The target is a clan AA aspartic protease from Candidatus Shapirobacteria, possibly a single domain of it: MEITGIFDKLGHPHFLIEVFGVSKKSKVKIDAMFDTGFTGFLNLPLALCLQTGLVLYSTTSYKLADGRQSSTILCLGAVIISNKNEVTGAISIDFNTNEALMGMEFLRKIKGRLQIDTSSQKVKLFMP

The starting design is a 63-residue minibinder: MTLEERLLERLRGLGESDIILPFPILKETKENPEIHRQIRDFFRRFLRENGLEKVRIDYVPEN

Backbone model:
Amino acid sequence: MEITGIFDKLGHPHFLIEVFGVSKKSKVKIDAMFDTGFTGFLNLPLALCLQTGLVLYSTTSYKLADGRQSSTILCLGAVIISNKNEVTGAISIDFNTNEALMGMEFLRKIKGRLQIDTSSQKVKLFMP
Amino acid sequence: MTLEERLLERLRGLGESDIILPFPILKETKENPEIHRQIRDFFRRFLRENGLEKVRIDYVPEN
């Protein structure tokens, strides 16, 4: 299966995804940037987390590049890609940025491949 | 304008009245006093830093 993304004005890859809370009564369409430097599943601005009805479940800690500890709140939710494939994962709340991020855990969970081709201006996700 | 900025603008547009925002939380998480406190402290800090001191989060357990 192939999903087509786009580059933004700064050349970052983006994909349109749908995010659901655990009740699946609320659905939010999100333009998310794929960030290979983000280890997690999905990182969403707080406003999107509230709008989606995600369920708070834990906190996590990580080290910043300067060695400082930081932490964030994790929610549970689901992502639907191409109206067919539902993927569940831990969604971190971002209190500081306005960017929705897809990370490496997302790619790992869908068993996917990310293709970025700047010569043809093509961005694609492939999954079984 | 970002989606977070749009939400904050709507909340501030409700004026001076207190606002209760329900946020689902796993029952096991709410019953863990250390994790629940960490979540409350994060939200309290965020709301204070954005001038939303009148906003309260109601942590609603999910079964």
């Amino acid at each position: 299966m192939e999903i087509t993304g786009i580059f933004d004005k700064l050349g970052h890859p983006h994909f349109l995804i749908e995010v659901f809370g655990v009740s699946k009564k609320s659905k939010v369409k999100i333009d998310a940037m794929f960030d290979t430097g983000f280890t997690g599943f999905l990182n969403l601005p707080l406003a999107l987390c509230l709008q989606t009805g995600l369920v708070l479940y834990s906190t996590t800690s990580y080290k910043l590049a300067d060695g400082r500890q930081s932490s964030t709140i994790l929610c549970l939710g689901a992502v639907i890609i191409s109206n067919k494939n539902e993927v569940t994962g831990a969604i971190s709340i971002d209190f500081n940025t306005n960017e929705a991020l897809m990370g490496m855990e997302f790619l790992r969970k869908i068993k996917g491949r990310l293709q970025i081709d700047t010569s043809s201006q093509k961005v694609k996700l492939f999954m079984p | 304008m970002t989606l977070e900025e749009r939400l904050l603008e709507r909340l501030r547009g409700l004026g001076e009245s207190d606002i209760i925002l329900p946020f689902p939380i796993l029952k096991e998480t709410k019953e863990n006093p250390e994790i629940h406190r960490q979540i409350r402290d994060f939200f309290r800090r965020f709301l204070r830093e954005n001038g939303l001191e009148k906003v309260r989060i109601d942590y609603v357990p999910e079964n």

The site centres on a target strand, Val55 to Thr59, whose Leu56 forms backbone hydrogen bonds with binder Pro24 and Leu26. Beside it, target Leu46, Ile73 and Phe95 offer a hydrophobic surface to the binder's third helix, while the first helix meets target Ala47, Leu48 and Leu50. All structures and binding effects described here are predicted rather than measured.

## Candidate 1: positions 26 and 62

With the binder swaps Leu26Val and Glu62Ala, the design ranks about level with the start, which stays in place. Val26, on the first strand, keeps the backbone bond and packs against target Tyr57, but loses target Val55 and Leu76. Ala62, on the second strand, still touches target Val55.

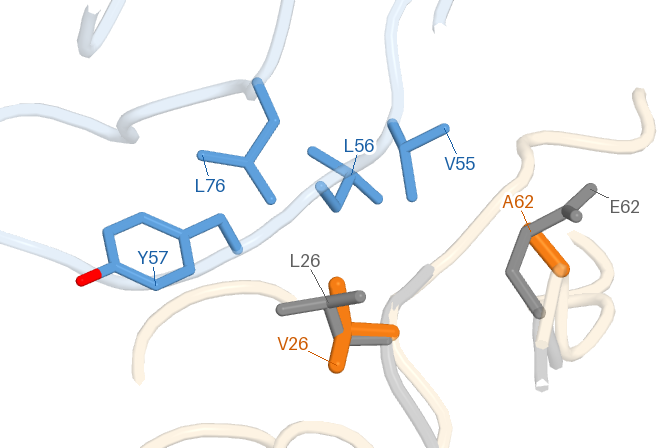
Leu26Val and Glu62Ala by target Val55, Tyr57 and Leu76, with old side chains gray, new ones orange and target residues blue. In every panel, a dashed line is a polar contact in that particular model; the text counts only contacts that most of the models share.

## Candidate 2: position 42

Phe42Asn ranks far worse. The ring on the third helix covers target Ser71, Ile73 and Phe95, and a small polar amide probably suits that greasy patch poorly. The variant cannot be placed reliably.

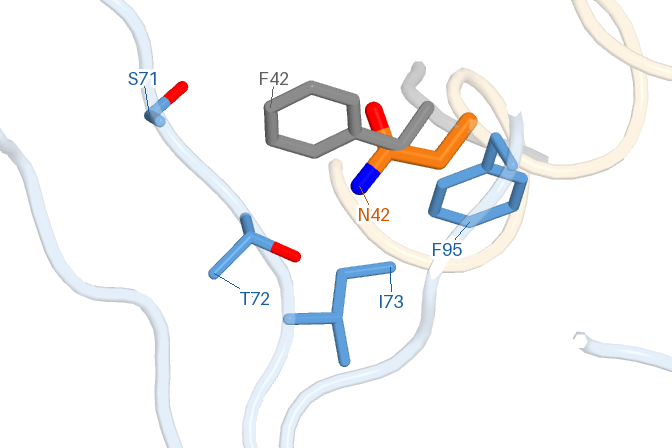
Phe42Asn, overlaid on the earlier pose, near target Ile73 and Phe95.

## Candidate 3: position 24

Pro24Val is computed to be strongly unfavorable. Proline rests against target Val55 where the strands pair. With no dependable model of the valine complex, the cause remains open.

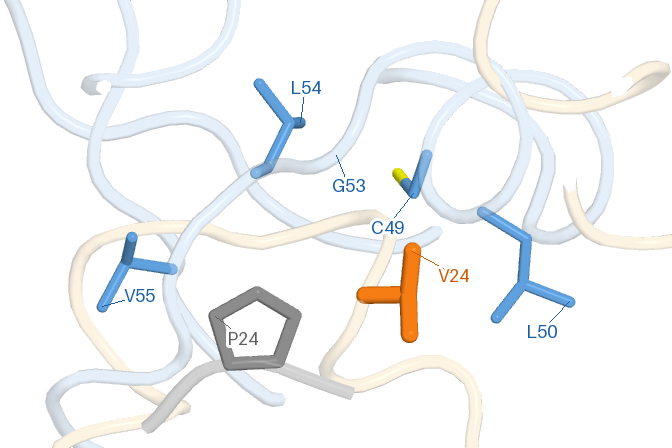
Pro24Val, superimposed on the earlier pose, beside target Leu54 and Val55.

## Candidate 4: positions 4 and 42

Together, Glu4Lys and Phe42Ile rank far better, giving the best design so far. On the first helix, Glu4 only grazes the target, whereas Lys4 hydrogen-bonds to target Asn96, and backbone hydrogen bonds now link positions 3 and 4 to target Asn98. Ile42 keeps the ring's partners and adds target Thr72. Either swap, or both, could account for the gain.

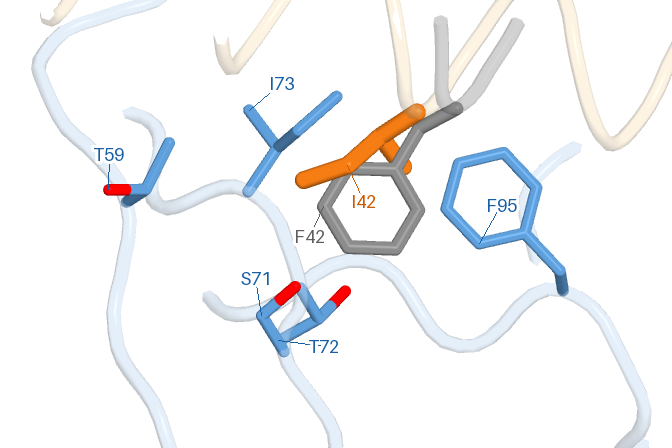
Phe42Ile with target Ser71, Thr72, Ile73 and Phe95.

## Candidate 5: positions 42 and 62

Ile42Leu with Glu62Val ranks higher, and both are carried forward alongside Lys4. Leu42 gives up target Thr72, while neighbouring binder Phe43 reaches target Leu46. Val62 offers target Val55 a nonpolar partner in place of a charged one, plausibly a better match, though neither swap is tested alone.

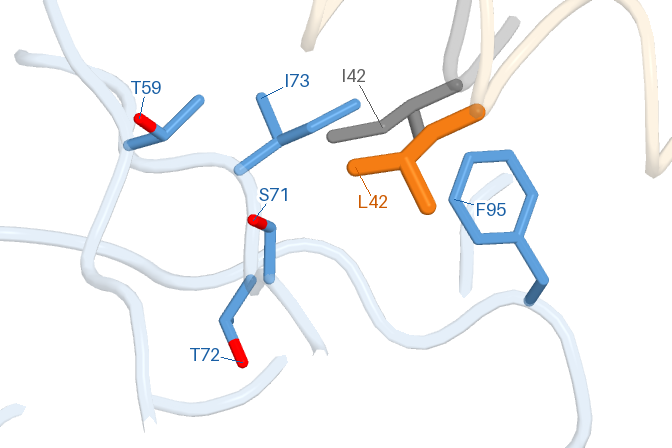
Ile42Leu among target Ser71, Thr72, Ile73 and Phe95.

## Candidate 6: positions 3 and 42

Leu3Ser plus Leu42Phe ranks lower than the best design so far. Serine loses leucine's packing against target Pro45 and Leu48 and its backbone bond to target Asn98. Phe42 retains Leu42's partners, so the contacts point toward position 3 without clearing the ring.

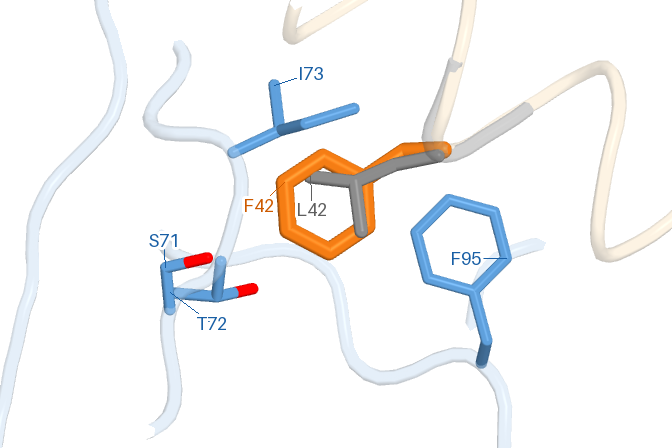
Leu42Phe against target Ile73 and Phe95.

## Candidate 7: position 24

Pro24Arg leaves the ranking essentially unchanged and is not kept. Arginine preserves the strand pairing and the contact with target Val55, and also reaches target Val22. Proline thus seems dispensable, and valine's problem may be its branching next to the backbone.

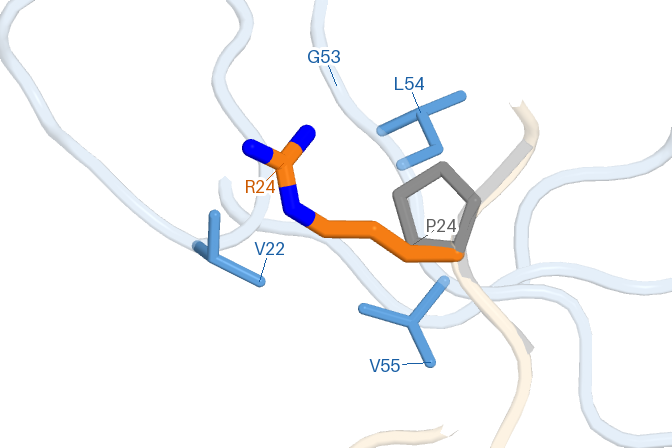
Pro24Arg near target Val22 and Val55.

## Candidate 8: positions 23 and 29

Combining Phe23Tyr and Thr29Leu ranks far lower, and no trustworthy pose emerges. Tyrosine would bring a hydroxyl among target Leu50, Leu56 and Ile93, while leucine cannot make threonine's side-chain hydrogen bond to the backbone of target Tyr57. Either mismatch could be costly.

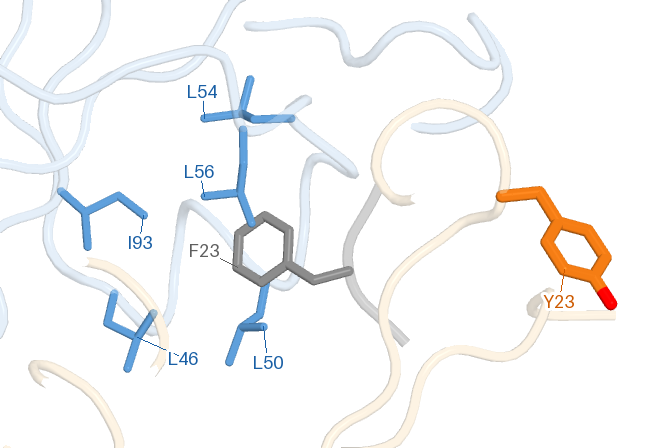
Phe23Tyr, placed on the earlier pose, among target Leu50, Leu56 and Ile93.

## Candidate 9: positions 3 and 4

Leu3His with Lys4Phe is computed to be unfavorable. His3 still meets target Leu48 and Asn98, but Phe4 loses its position's backbone bond and merely brushes target Phe95. Binder Leu7 also leaves target Ala47 and Leu50, suggesting that the first helix sits less snugly.

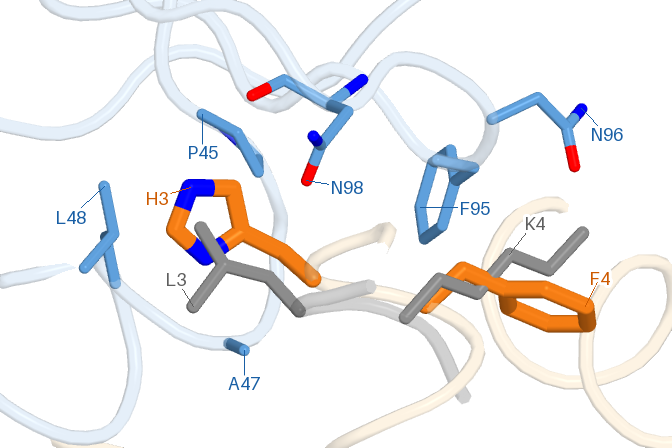
Leu3His and Lys4Phe near target Leu48, Phe95 and Asn98.

## Candidate 10: positions 4 and 42

The pair Lys4Tyr and Leu42Ile ranks worse. Tyr4 keeps the backbone bond to target Asn98, and Ile42 covers the usual patch. Binder Phe23 loses target Ile93, but otherwise the contacts offer little explanation.

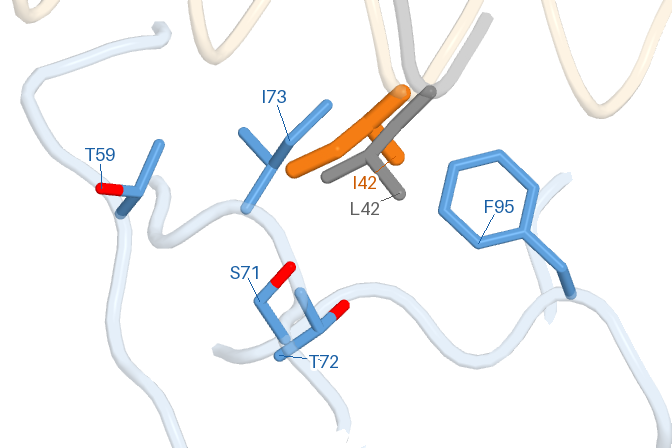
Leu42Ile beside target Thr72, Ile73 and Phe95.

## Candidate 11: positions 7 and 42

When Leu7Val accompanies Leu42Ile, the design ranks lower. The shorter Val7 holds target Leu46 and Ala47 but misses target Leu50, which binder Leu21 now touches. Binder Phe23 and Phe43 also shed contacts, so looser hydrophobic packing is a plausible cause.

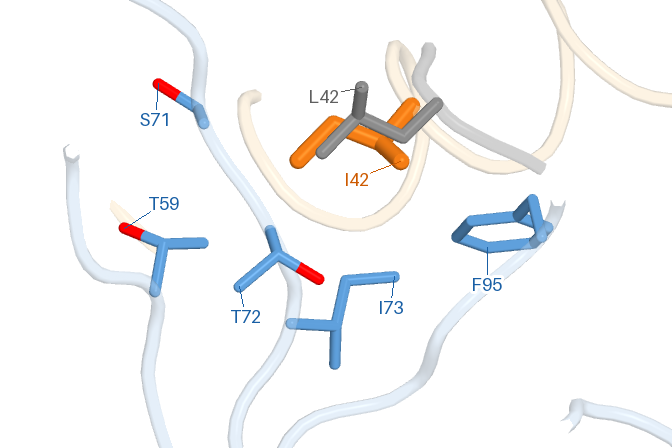
Leu42Ile with target Ser71, Ile73 and Phe95.

## Candidate 12: positions 42 and 44

Leu42Ile with Arg44Glu is computed to be neutral, and neither is adopted. Position 44 makes no lasting target contact with either charge. Unless the swaps offset each other, isoleucine and leucine are nearly equivalent at 42. That shifts suspicion to Tyr4 and Val7 in the preceding candidates, and hints that Val62 helps in candidate 5.

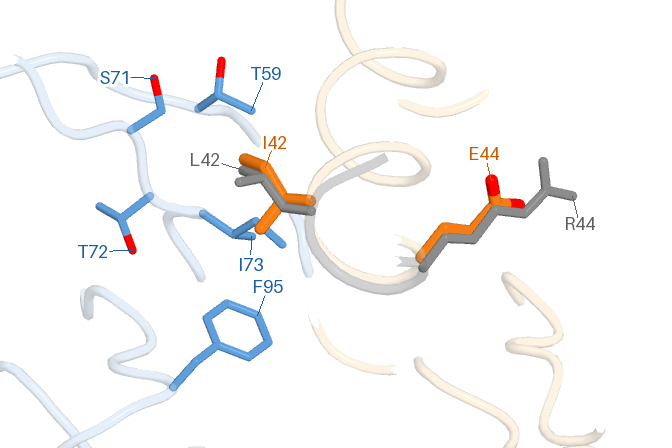
Leu42Ile and Arg44Glu, shown with target Ile73 and Phe95.

## Candidate 13: positions 29 and 35

Thr29Phe and Ile35Tyr together rank much worse. Phe29, on the second helix, still lies against target Tyr57 but cannot hydrogen-bond to its backbone, and Tyr35 loses isoleucine's packing against target Ser58. As in candidate 8, a large drop accompanies removal of the threonine hydroxyl, though a second swap again clouds the cause.

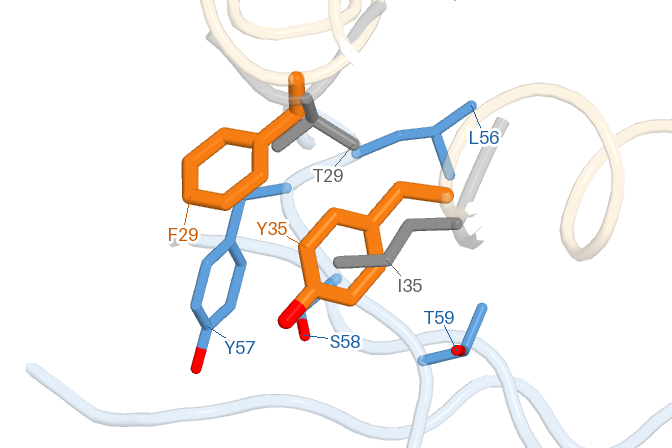
Thr29Phe and Ile35Tyr along target Tyr57, Ser58 and Thr59.

## Candidate 14: positions 42 and 43

Leu42Thr plus Phe43Gln is computed to be highly unfavorable, with no reliable placement on the target. The original pair spans target Leu46, Leu56, Ile73 and Phe95, so making both polar probably dismantles the hydrophobic centre of the interface.

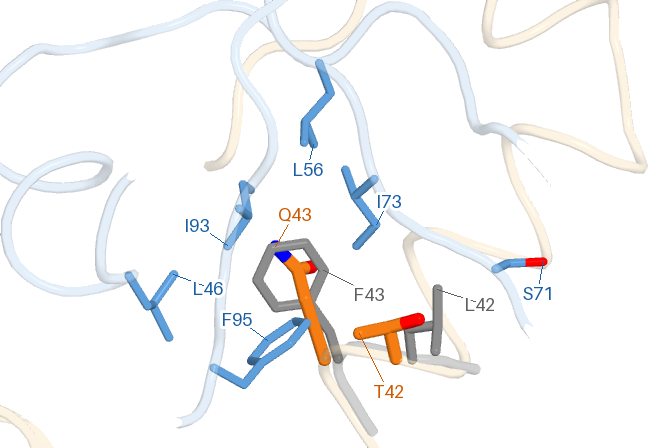
Leu42Thr and Phe43Gln, overlaid on the earlier pose, near target Leu46, Leu56, Ile73 and Phe95.

## Candidate 15: position 35

Ile35Leu ranks about the same, so isoleucine stays. Leucine only skims target Tyr57, Ser58 and Thr59, suggesting that close packing here matters little. Candidate 13 therefore more likely suffers from the swap at 29 or from tyrosine's bulk.

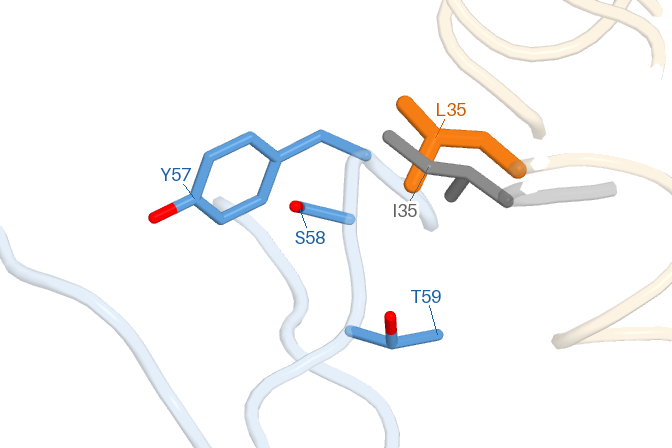
Ile35Leu beside target Tyr57, Ser58 and Thr59.

## Candidate 16: positions 7 and 23

With Leu7Ile and Phe23Met, the design ranks worse. Ile7 misses target Leu50, and Met23 misses target Ile93. The binder's N-terminal end also loses packing against target Leu48 and Asn98, along with Lys4's backbone bond. Like valine, a beta-branched isoleucine at 7 may unsettle the first helix, though methionine could contribute.

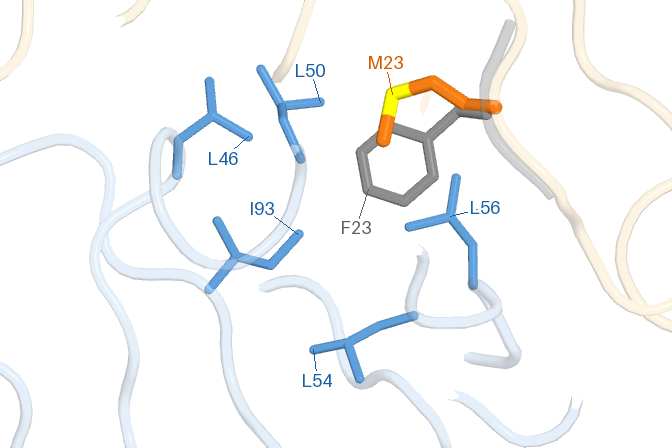
Phe23Met among target Leu50, Leu56 and Ile93.

## Candidate 17: position 23

Phe23Ile ranks better and is kept. Isoleucine holds target Leu50 and Leu56 without reaching target Ile93, and binder Lys4 gains packing against target Asn96. Binder Leu7 loses target Leu50 and binder Phe43 loses target Leu56, so contacts alone do not explain the gain. A beta-branched hydrophobe may simply suit this strand position.

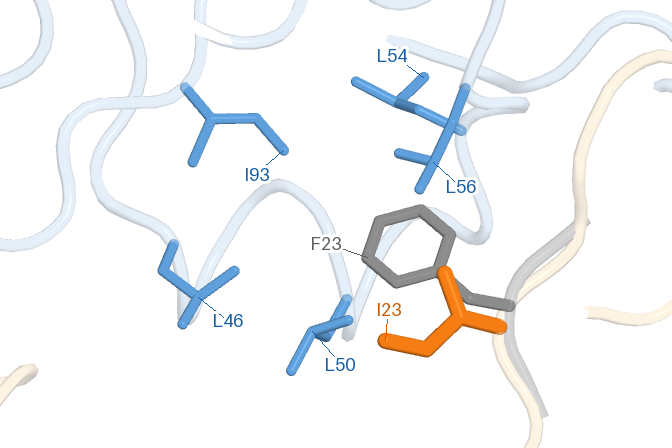
Phe23Ile with target Leu50, Leu56 and Ile93.

## What this target wants

The best design overall is candidate 17, which carries Glu4Lys, Phe23Ile, Phe42Leu and Glu62Val, ranks far higher than the start and has a confidently predicted interface: MTLKERLLERLRGLGESDIILPIPILKETKENPEIHRQIRDLFRRFLRENGLEKVRIDYVPVN

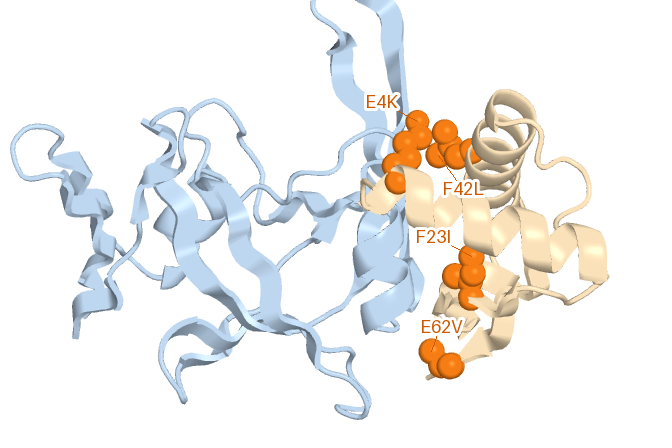
The final complex, with the target pale blue, the binder pale orange and side chains that differ from the start as orange spheres.

The predictions favor a binder that pairs its backbone at 24 and 26 with target Leu56 and surrounds that pairing with nonpolar side chains. Isoleucine is preferred to phenylalanine at 23, proline or arginine serves at 24, and valine fits at 62. On the third helix, leucine or isoleucine at 42 joins Phe43 and Phe46 to cover target Leu46, Ile73 and Phe95.

At the edges, the favored designs keep leucines at 3 and 7, Lys4 beside target Asn96 and Asn98, and Thr29 bonded to the backbone of target Tyr57. The predictions argue most directly against asparagine at 42 and valine at 24. Paired swaps also caution against a polar pair at 42 and 43, polar residues at 3, aromatics at 4, beta-branching at 7 and losing the hydroxyl at 29.